# A nanobody against thiamine-phosphate synthase

The target is thiamine-phosphate synthase from *Candidatus* Accumulibacter vicinus.

Target sequence: MAAELERLQHALANGLRLFQVRDKTLPPRQRHAFARQVMALAARHEQVGVLINDDQELARTVGARGVHLSSQRLWQTDRRPDFTCVAASCHSAADLARAAELGLDFVVLGPLLPTASHPEAAGIGWSAFAQLVERSPLPVYALGGLQPEMLDTARSCGGQGIALMRGWR

Starting nanobody, numbered sequentially: QVQLVESGGGLVQAGGSLRLSCAASRSDIRLYRMGWYRQAPGKQRELVADINSRGFTNYADSVKGRFTIARDNAKNTAYLQMNSLKPEDTAVYYCNAIEYGRGGERLWGQGTQVTVSS

Structure prediction before any mutation:
């Protein structure tokens, strides 16, 4: 937890302003405590929004800007969560259409390229990304295996920008 | 930081039309969700219409078929065409923008008064 907060402090100092808190391993009470620490750190900076991954009640409790739906939760959710900012992870045209049906703010589409966690998976590539984005009613951010200098490539393919990996990383 | 300036408000007879403009500066609106909200005396600010960066629109039920939101990215401006105005449409109208690279916070203009007389 201390190491993650130190990385977040660095990212915020370098201009990070909208990110998600994604819990993979923590027990529920530790997730709540961590989210509160993240919110307190974010409050030290102007114009920072925090999205909680999936857990709408936690998001309300800590006063987060909104939620980021996993692709699984995207299909389980029957109406747009009532938050200022709601986003989703998408991997297919069907996911993109579902996010649009719910009236979400934006989506993250990936993985684009091989990632450190799955280096043998090729990702969908820029050609497939461009084809999917062309039909999306929502803004689409590229995710997975990306470096900041790929922003122009993502935009030339019709994307809104890029999302960098690992929550606030 | 985007700055938003509304114009086009005023006094109009019921059944009339107005076009509101929201000129943006200091940032390009191509990446923004733009919207119009309104606030009547003693009421909470309510959504009238919005339009995302892809051009998809949403409208409040009370204005569907009468109001049209549009964006002109070349002029860095969002518009609200208001037709068939009713006294109930009387309110201060606010433009807003959301840029997700700035935390997803809603940023507001100063507002423009629309008064519809019967």
């Amino acid at each position: 937890m201390a190491a993650e907060l130190e990385r977040l402090q660095h990212a915020l100092a370098n201009g990070l302003r909208l990110f998600q808190v994604r819990d993979k391993t923590l027990p529920p009470r530790q997730r709540h405590a961590f989210a509160r620490q993240v919110m307190a750190l974010a409050a030290r900076h102007e114009q920072v929004g925090v999205l909680i991954n999936d857990d709408q009640e936690l998001a309300r409790t800590v006063g987060a800007r909104g939620v980021h739906l996993s692709s699984q939760r995207l299909w389980q959710t029957d109406r747009r969560p009532d938050f200022t900012c709601v986003a989703a992870s998408c991997h297919s045209a069907a996911d993109l259409a579902r996010a649009a049906e719910l009236g979400l703010d934006f989506v993250v589409l990936g993985p684009l390229l091989p990632t450190a966690s799955h280096p043998e998976a090729a990702g969908i590539g820029w050609s497939a990304f461009a084809q999917l984005v062309e039909r999306s009613p929502l803004p689409v951010y590229a995710l997975g295996g990306l470096q900041p200098e790929m922003l122009d490539t993502a935009r030339s393919c019709g994307g809104q920008g890029i999302a960098l990996m690992r929550g606030w990383r | 930081q985007v700055q938003l300036v509304e114009s086009g408000g005023g006094l109009v007879q019921a059944g009339g039309s107005l076009r509101l403009s929201c000129a943006a500066s200091r940032s390009d609106i191509r990446l923004y969700r733009m919207g119009w909200y309104r606030q009547a005396p003693g009421k909470q600010r309510e959504l009238v219409a919005d339009i995302n960066s892809r051009g998809f629109t949403n409208y409040a039920d009370s204005v569907k078929g009468r109001f049209t939101i549009a964006r002109d990215n070349a002029k860095n401006t969002a518009y609200l065409q208001m037709n068939s105005l009713k006294p109930e449409d009387t309110a201060v109208y606010y433009c807003n923008a959301i840029e997700y690279g700035r935390g997803g916070e809603r940023l507001w203009g100063q507002g423009t008064q629309v008064t519809v007389s019967s």

All structures, and all gains or losses in binding, are computed rather than measured.

## 1. Mutant R54N+G103E+E105D

For R54N+G103E+E105D, the model expects binding to fall. The starting nanobody remains the template, the best design so far, from which each mutant is made.

In the template, Arg54 of CDR2 hydrogen-bonds to the target backbone at Val133, Ser136 and Gly158 and lies against Pro137, Leu138 and Pro139. In CDR3, the Gly103 backbone bonds to target Gln47 and Arg65, which binder Glu105 only grazes. The mutant cannot be placed reliably, and no single mutation can be blamed.

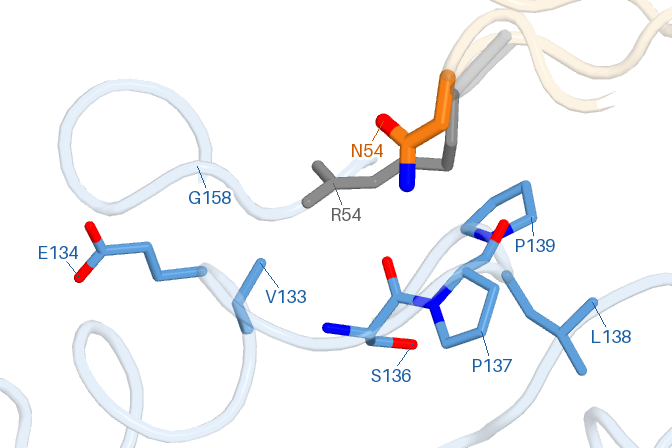
R54N overlaid on the template pose, with the old side chain gray, the new one orange, and target residues including Val133, Ser136 and Gly158 blue. These views use one predicted model apiece and draw its polar contacts as dashes; the text goes by what most predictions agree on, which may be fewer bonds.

## 2. Mutant R54T

What R54T does to predicted binding is weaken it, so the template stands. No dependable complex emerges, but this single mutation shows that binder position 54 matters. Threonine is short and branched, and probably cannot reach the target backbone groups to which arginine donates hydrogen bonds.

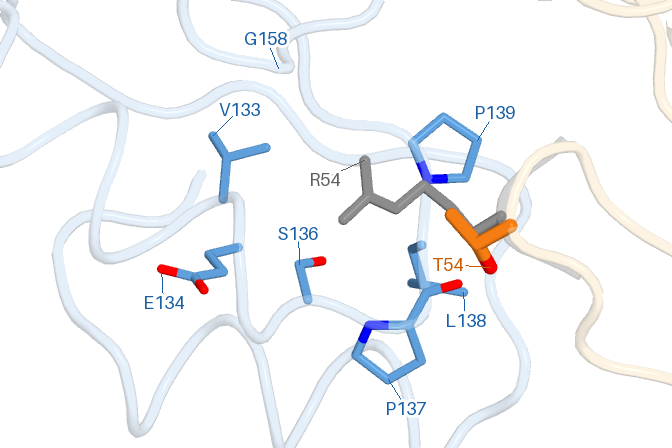
R54T overlaid on the template pose, near target Val133, Ser136, Pro137 and Gly158.

## 3. Mutant N52Q

With N52Q, the modelled binder appears to hold the target less tightly, and the mutation is dropped. Asn52 of CDR2 hydrogen-bonds to the backbone of target Pro137. Glutamine carries the same amide one methylene farther out, which may spoil the fit, although the mutant's placement is too uncertain to confirm this.

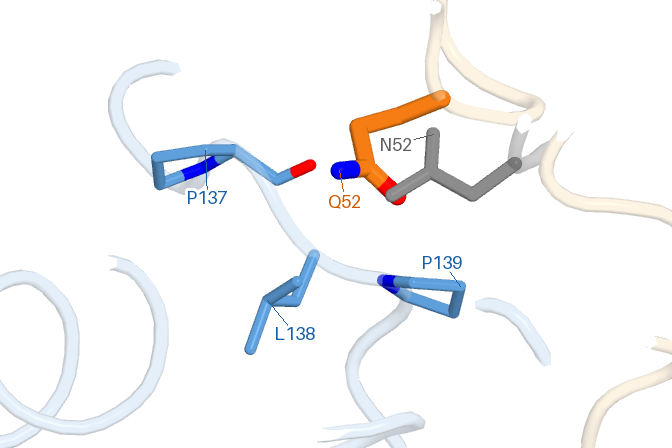
N52Q beside target Pro137, Leu138 and Pro139.

## 4. Mutant L31Y

Following L31Y, predicted affinity increases relative to the template, which this mutant replaces. Leu31 of CDR1 hardly reaches target Gln160. Tyrosine rests against both Arg155 and Gln160, and its backbone hydrogen-bonds to Gln160. A broad ring plausibly suits these long polar side chains, whose methylenes and flat ends offer a packing surface. Elsewhere, the backbone of binder Gly101 gains a bond to target Tyr141.

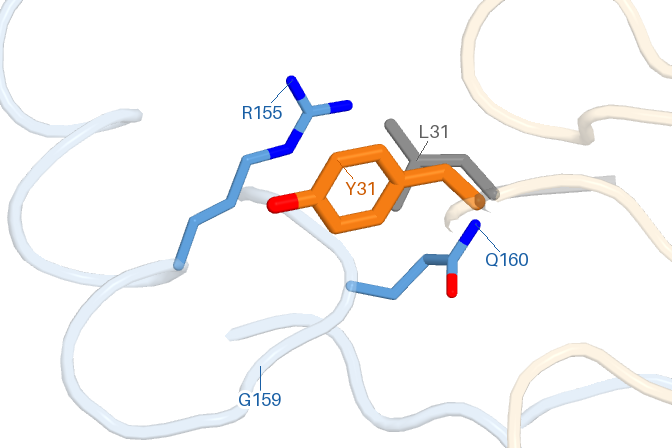
L31Y beside target Arg155, Gly159 and Gln160.

## 5. Mutant F56L+G104L

The F56L+G104L mutant is predicted to bind better, and both mutations are carried forward. Gly104 of CDR3 only brushes target Arg65, whereas leucine nestles against Leu18, Gly49, Arg65 and Cys85. Its backbone also bonds to Arg65, while binder Gly103 loses its own bond to that residue.

In CDR2, Phe56 leans on target Pro137, but Leu56 merely skims Pro137 and Leu138. The new nonpolar contact at position 104 is thus the likelier source of the gain, though neither mutation is tested alone.

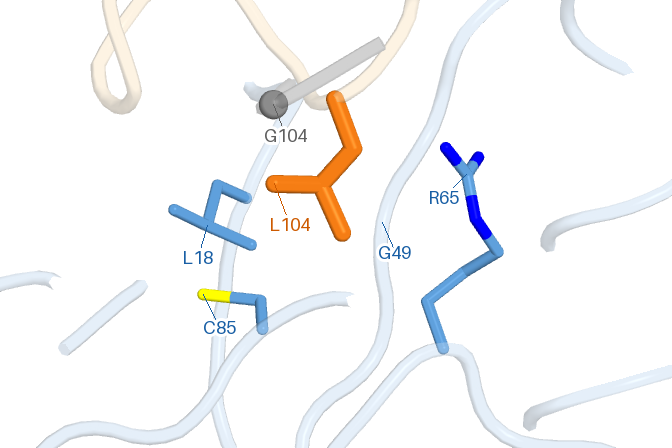
G104L among target Leu18, Gly49, Arg65 and Cys85.

## 6. Mutant Y31L

What Y31L does, in essence, is reduce predicted binding, so Tyr31 stays. The reversion gives up the packing against target Arg155 and Gln160 and the backbone bond to Gln160. Binder Glu99 also loses hydrogen bonds to target Tyr141 and Gln160. Binder Tyr100 trades target Cys85 for Pro139, and Gly103 regains its bond to target Arg65, but these apparently do not compensate.

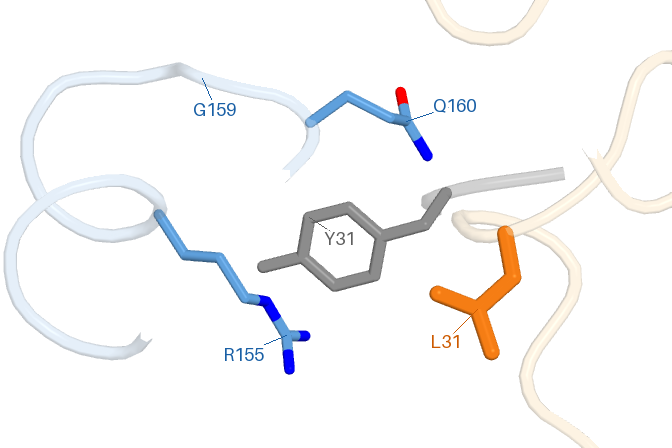
Y31L beside target Arg155, Gly159 and Gln160.

## 7. Mutant R54K+G101S+E105Y

For R54K+G101S+E105Y, the model expects binding to rise, and all three enter the template. Binder Lys54 keeps only the Val133 bond of arginine's three to the target backbone, but still lies along Pro137, Leu138 and Pro139. Being long and cationic, it may preserve what asparagine and threonine cannot.

In CDR3, Ser101 retains the backbone bond to target Tyr141 and adds packing against it. Binder Tyr105 contacts target Gln47, as the glutamate it replaces does. The three contributions cannot be separated.

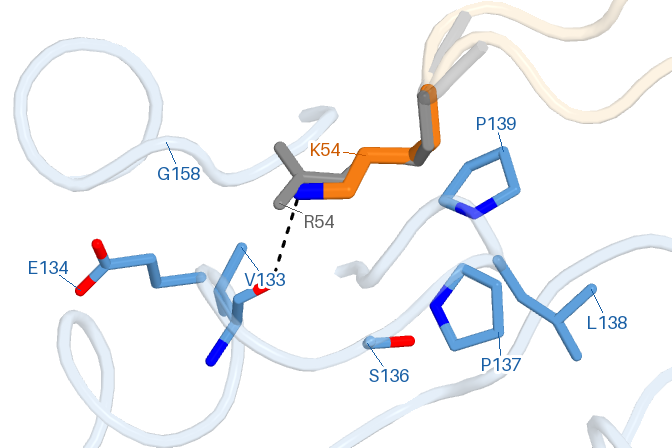
R54K near target Val133, Pro137, Leu138 and Pro139.

## 8. Mutant R33I+L56G

What R33I+L56G does to computed binding is weaken it greatly, and neither mutation is kept. Arg33 of CDR1 forms a salt bridge with target Asp105, which isoleucine cannot make. Binder Leu56 has only slight contact with target Pro137 and Leu138. The lost charge pair is the natural suspect, but glycine could also loosen CDR2, and the mutant yields no trustworthy pose to settle the matter.

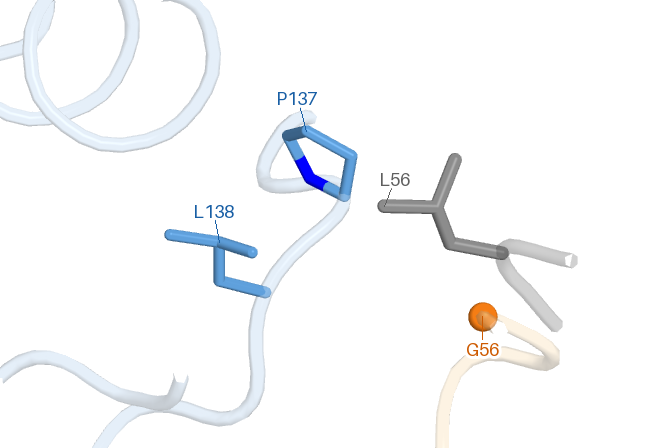
L56G beside target Pro137 and Leu138.

## 9. Mutant R33K+S53Q+Y100G

With R33K+S53Q+Y100G, the binder is predicted to hold the target far less tightly, leaving the template unchanged. Tyr100 of CDR3 covers target Cys85, Asp105 and Phe106, while glycine makes only glancing contact with Leu18 and Tyr141. Binder Lys33 keeps its charge yet loses the salt bridge to target Asp105.

In CDR2, Gln53 exchanges serine's hydrogen bond to target Gln160 for packing against Pro139 and Gln160. Binder Tyr31 loses its packing on Gln160, and Glu99 its hydrogen bond there. Any of these losses could contribute.

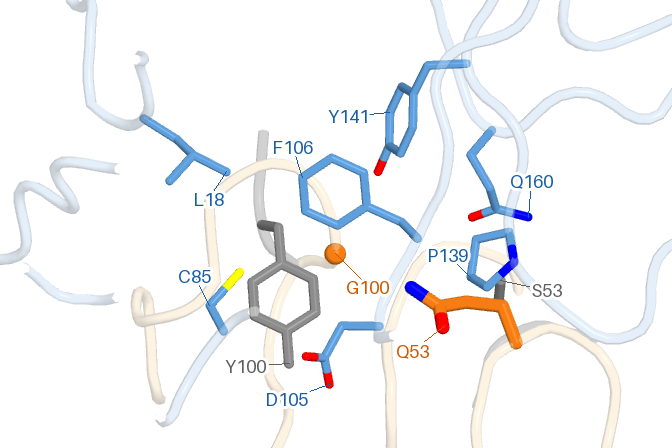
Y100G and S53Q with target Cys85, Asp105, Phe106, Pro139 and Gln160.

## 10. Mutant L104F

Following L104F, modelled affinity increases over the template, and the mutation is adopted. Binder Leu104 sits against target Gly49 and Arg65, but phenylalanine settles on Thr84, Cys85 and Asp105, a patch that its larger, flatter side chain may fit better.

The surrounding loop adjusts too. The backbone of binder Gly103 gains hydrogen bonds to target Arg65 and the Arg17 backbone. Binder Tyr100 exchanges target Asp105 for Pro139, and Glu99 loses a bond to target Gln160. Part of the benefit may therefore be indirect.

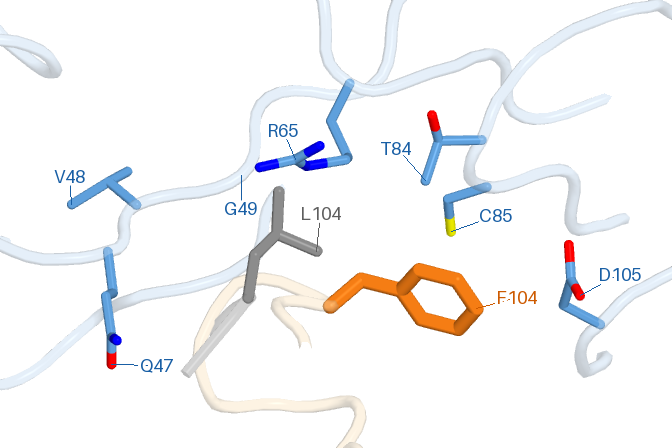
L104F among target Gly49, Arg65, Thr84, Cys85 and Asp105.

## 11. Mutant G103E+F104L

The G103E+F104L mutant is predicted to bind much worse and is discarded. Binder Glu103 loses glycine's backbone bonds to target Arg17 and Arg65 and scarcely meets Gln47. Binder Leu104 leaves target Thr84, Cys85 and Asp105 for Gln47. The reversion undoes an earlier gain, and a side chain at position 103 may further hinder a backbone shape that glycine adopts easily.

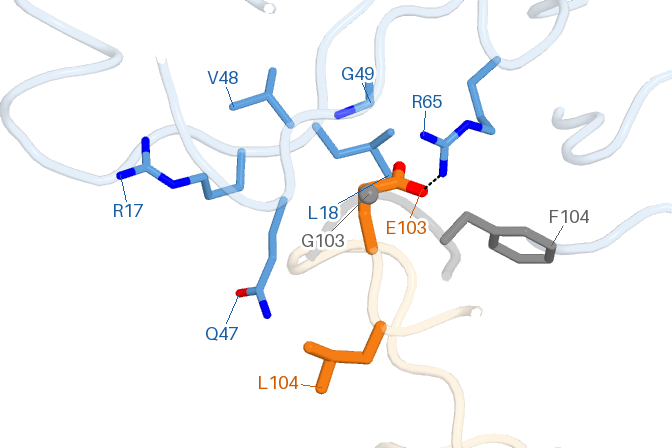
G103E+F104L near target Arg17, Gln47 and Arg65, with the template overlaid on the mutant pose.

## 12. Mutant S53L+L56W

What S53L+L56W does is sharply reduce expected binding, so the template is retained. Binder Leu53 contacts target Pro139 but forfeits serine's hydrogen bond to Gln160, while Trp56 meets target Pro137 more fully than leucine does.

Binder Tyr31 loses both its contacts with target Gln160, and Tyr105 its packing on target Arg65. New contacts from binder Lys54, Tyr100 and Phe104 do not offset the damage. The added bulk in CDR2 may be disturbing the network around Gln160.

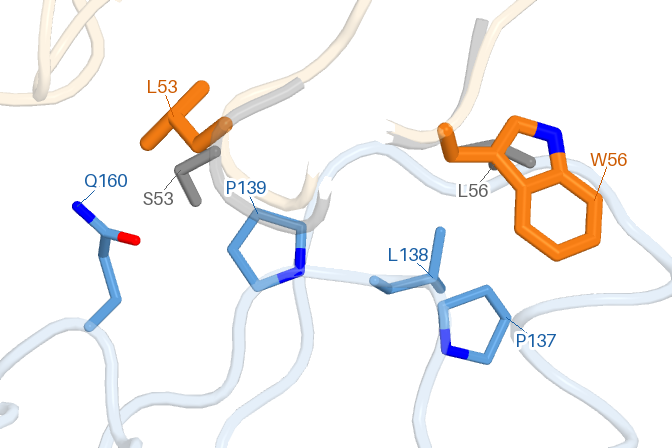
S53L+L56W beside target Pro137, Pro139 and Gln160.

## 13. Mutant Y31R+S53T

For Y31R+S53T, the model expects binding to fall steeply, and the pair is rejected. Binder Arg31 still lies against target Arg155, but brings two positive charges together and lacks tyrosine's contacts with Gln160. Binder Thr53 preserves the hydrogen bond to Gln160. The contacts point to position 31, although a cost from threonine cannot be excluded.

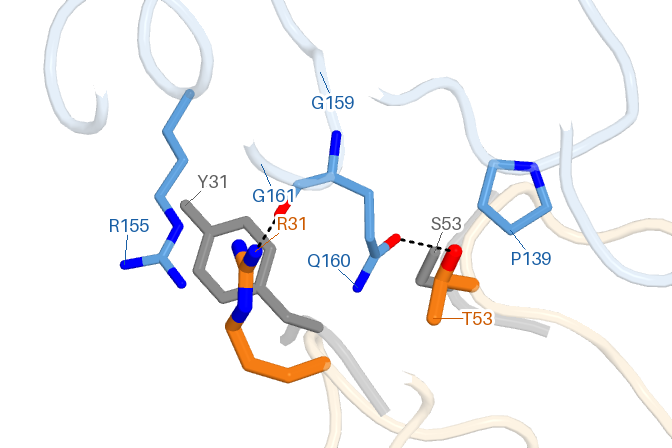
Y31R+S53T near target Pro139, Arg155 and Gln160.

## 14. Mutant S101I+G103F

What S101I+G103F does to modelled binding is weaken it severely, and the template stands. Binder Ile101 presses on target Tyr141, which Ser101 touches only lightly in this template. Binder Phe103 meets target Gly15 but loses the backbone bonds to Arg17 and Arg65. The nanobody shifts, and its Phe104 comes away from target Thr84, Cys85 and Asp105. This again suggests a need for glycine at position 103, though that residue is never mutated alone.

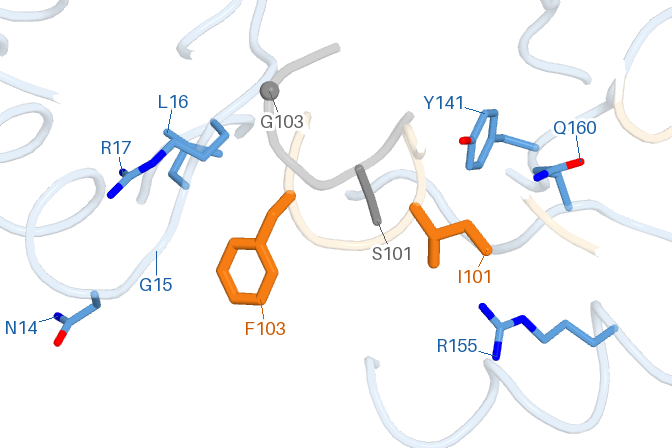
S101I+G103F near target Gly15, Arg17 and Tyr141, with the template overlaid on the mutant pose.

## 15. Mutant Y31F+F104S

With Y31F+F104S, the binder is predicted to grip the target far less tightly, and neither mutation is kept. Binder Phe31 reproduces tyrosine's contacts with target Arg155 and Gln160. Binder Ser104, however, abandons target Thr84, Cys85 and Asp105 and just grazes Arg65, while Gly103 loses its bond to target Arg17. Binder Tyr100 leaves target Pro139 for Cys85 and a hydrogen bond to Asp105. The missing ring at position 104 is the more probable cause.

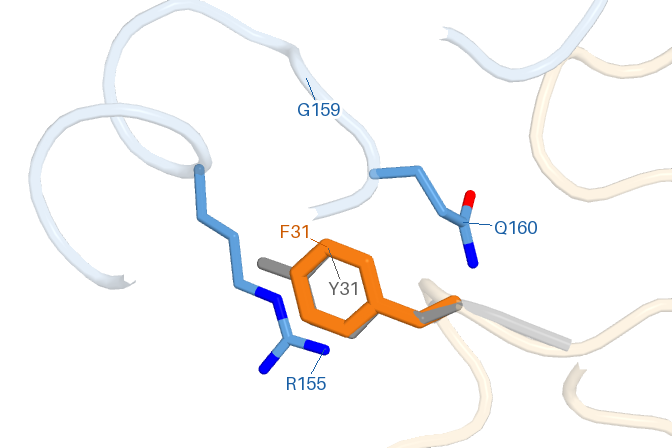
Y31F beside target Arg155, Gly159 and Gln160.

## What the target wants from a binder

The best design is mutant 10, which carries L31Y+R54K+F56L+G101S+G104F+E105Y. It is predicted to bind far better than the starting nanobody, through a confidently modelled interface.

Final sequence: QVQLVESGGGLVQAGGSLRLSCAASRSDIRYYRMGWYRQAPGKQRELVADINSKGLTNYADSVKGRFTIARDNAKNTAYLQMNSLKPEDTAVYYCNAIEYSRGFYRLWGQGTQVTVSS

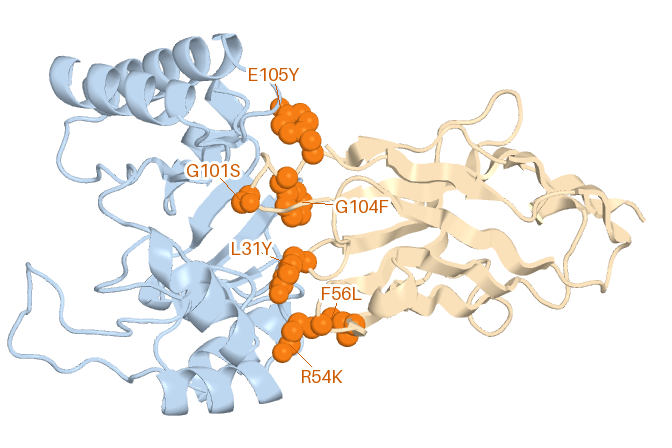
The final complex, with the target pale blue, the binder pale orange and side chains that differ from the start as orange spheres.

The predictions most clearly favor aromatic rings at two binder positions, each supported by a single mutation: Tyr31 against target Arg155 and Gln160, and Phe104 against target Thr84, Cys85 and Asp105. In CDR2 they favor the short amide of Asn52 and a long cationic side chain at 54, both bonding to the target backbone.

Combined mutations give less direct support to four more binder residues: Arg33 paired with target Asp105, a small hydroxyl residue at 53 bonded to target Gln160, Tyr100 over target Phe106, Pro139 and Tyr141, and Gly103 bonded through its backbone to target Arg17 and Arg65. Binder Leu56, Ser101 and Tyr105 accompany gains, but their individual worth is unknown.

The predictions argue against shortening binder position 54 or lengthening 52 and, more tentatively, against positive charge at 31, bulk at 53, any side chain at 103, and small residues at 100 or 104.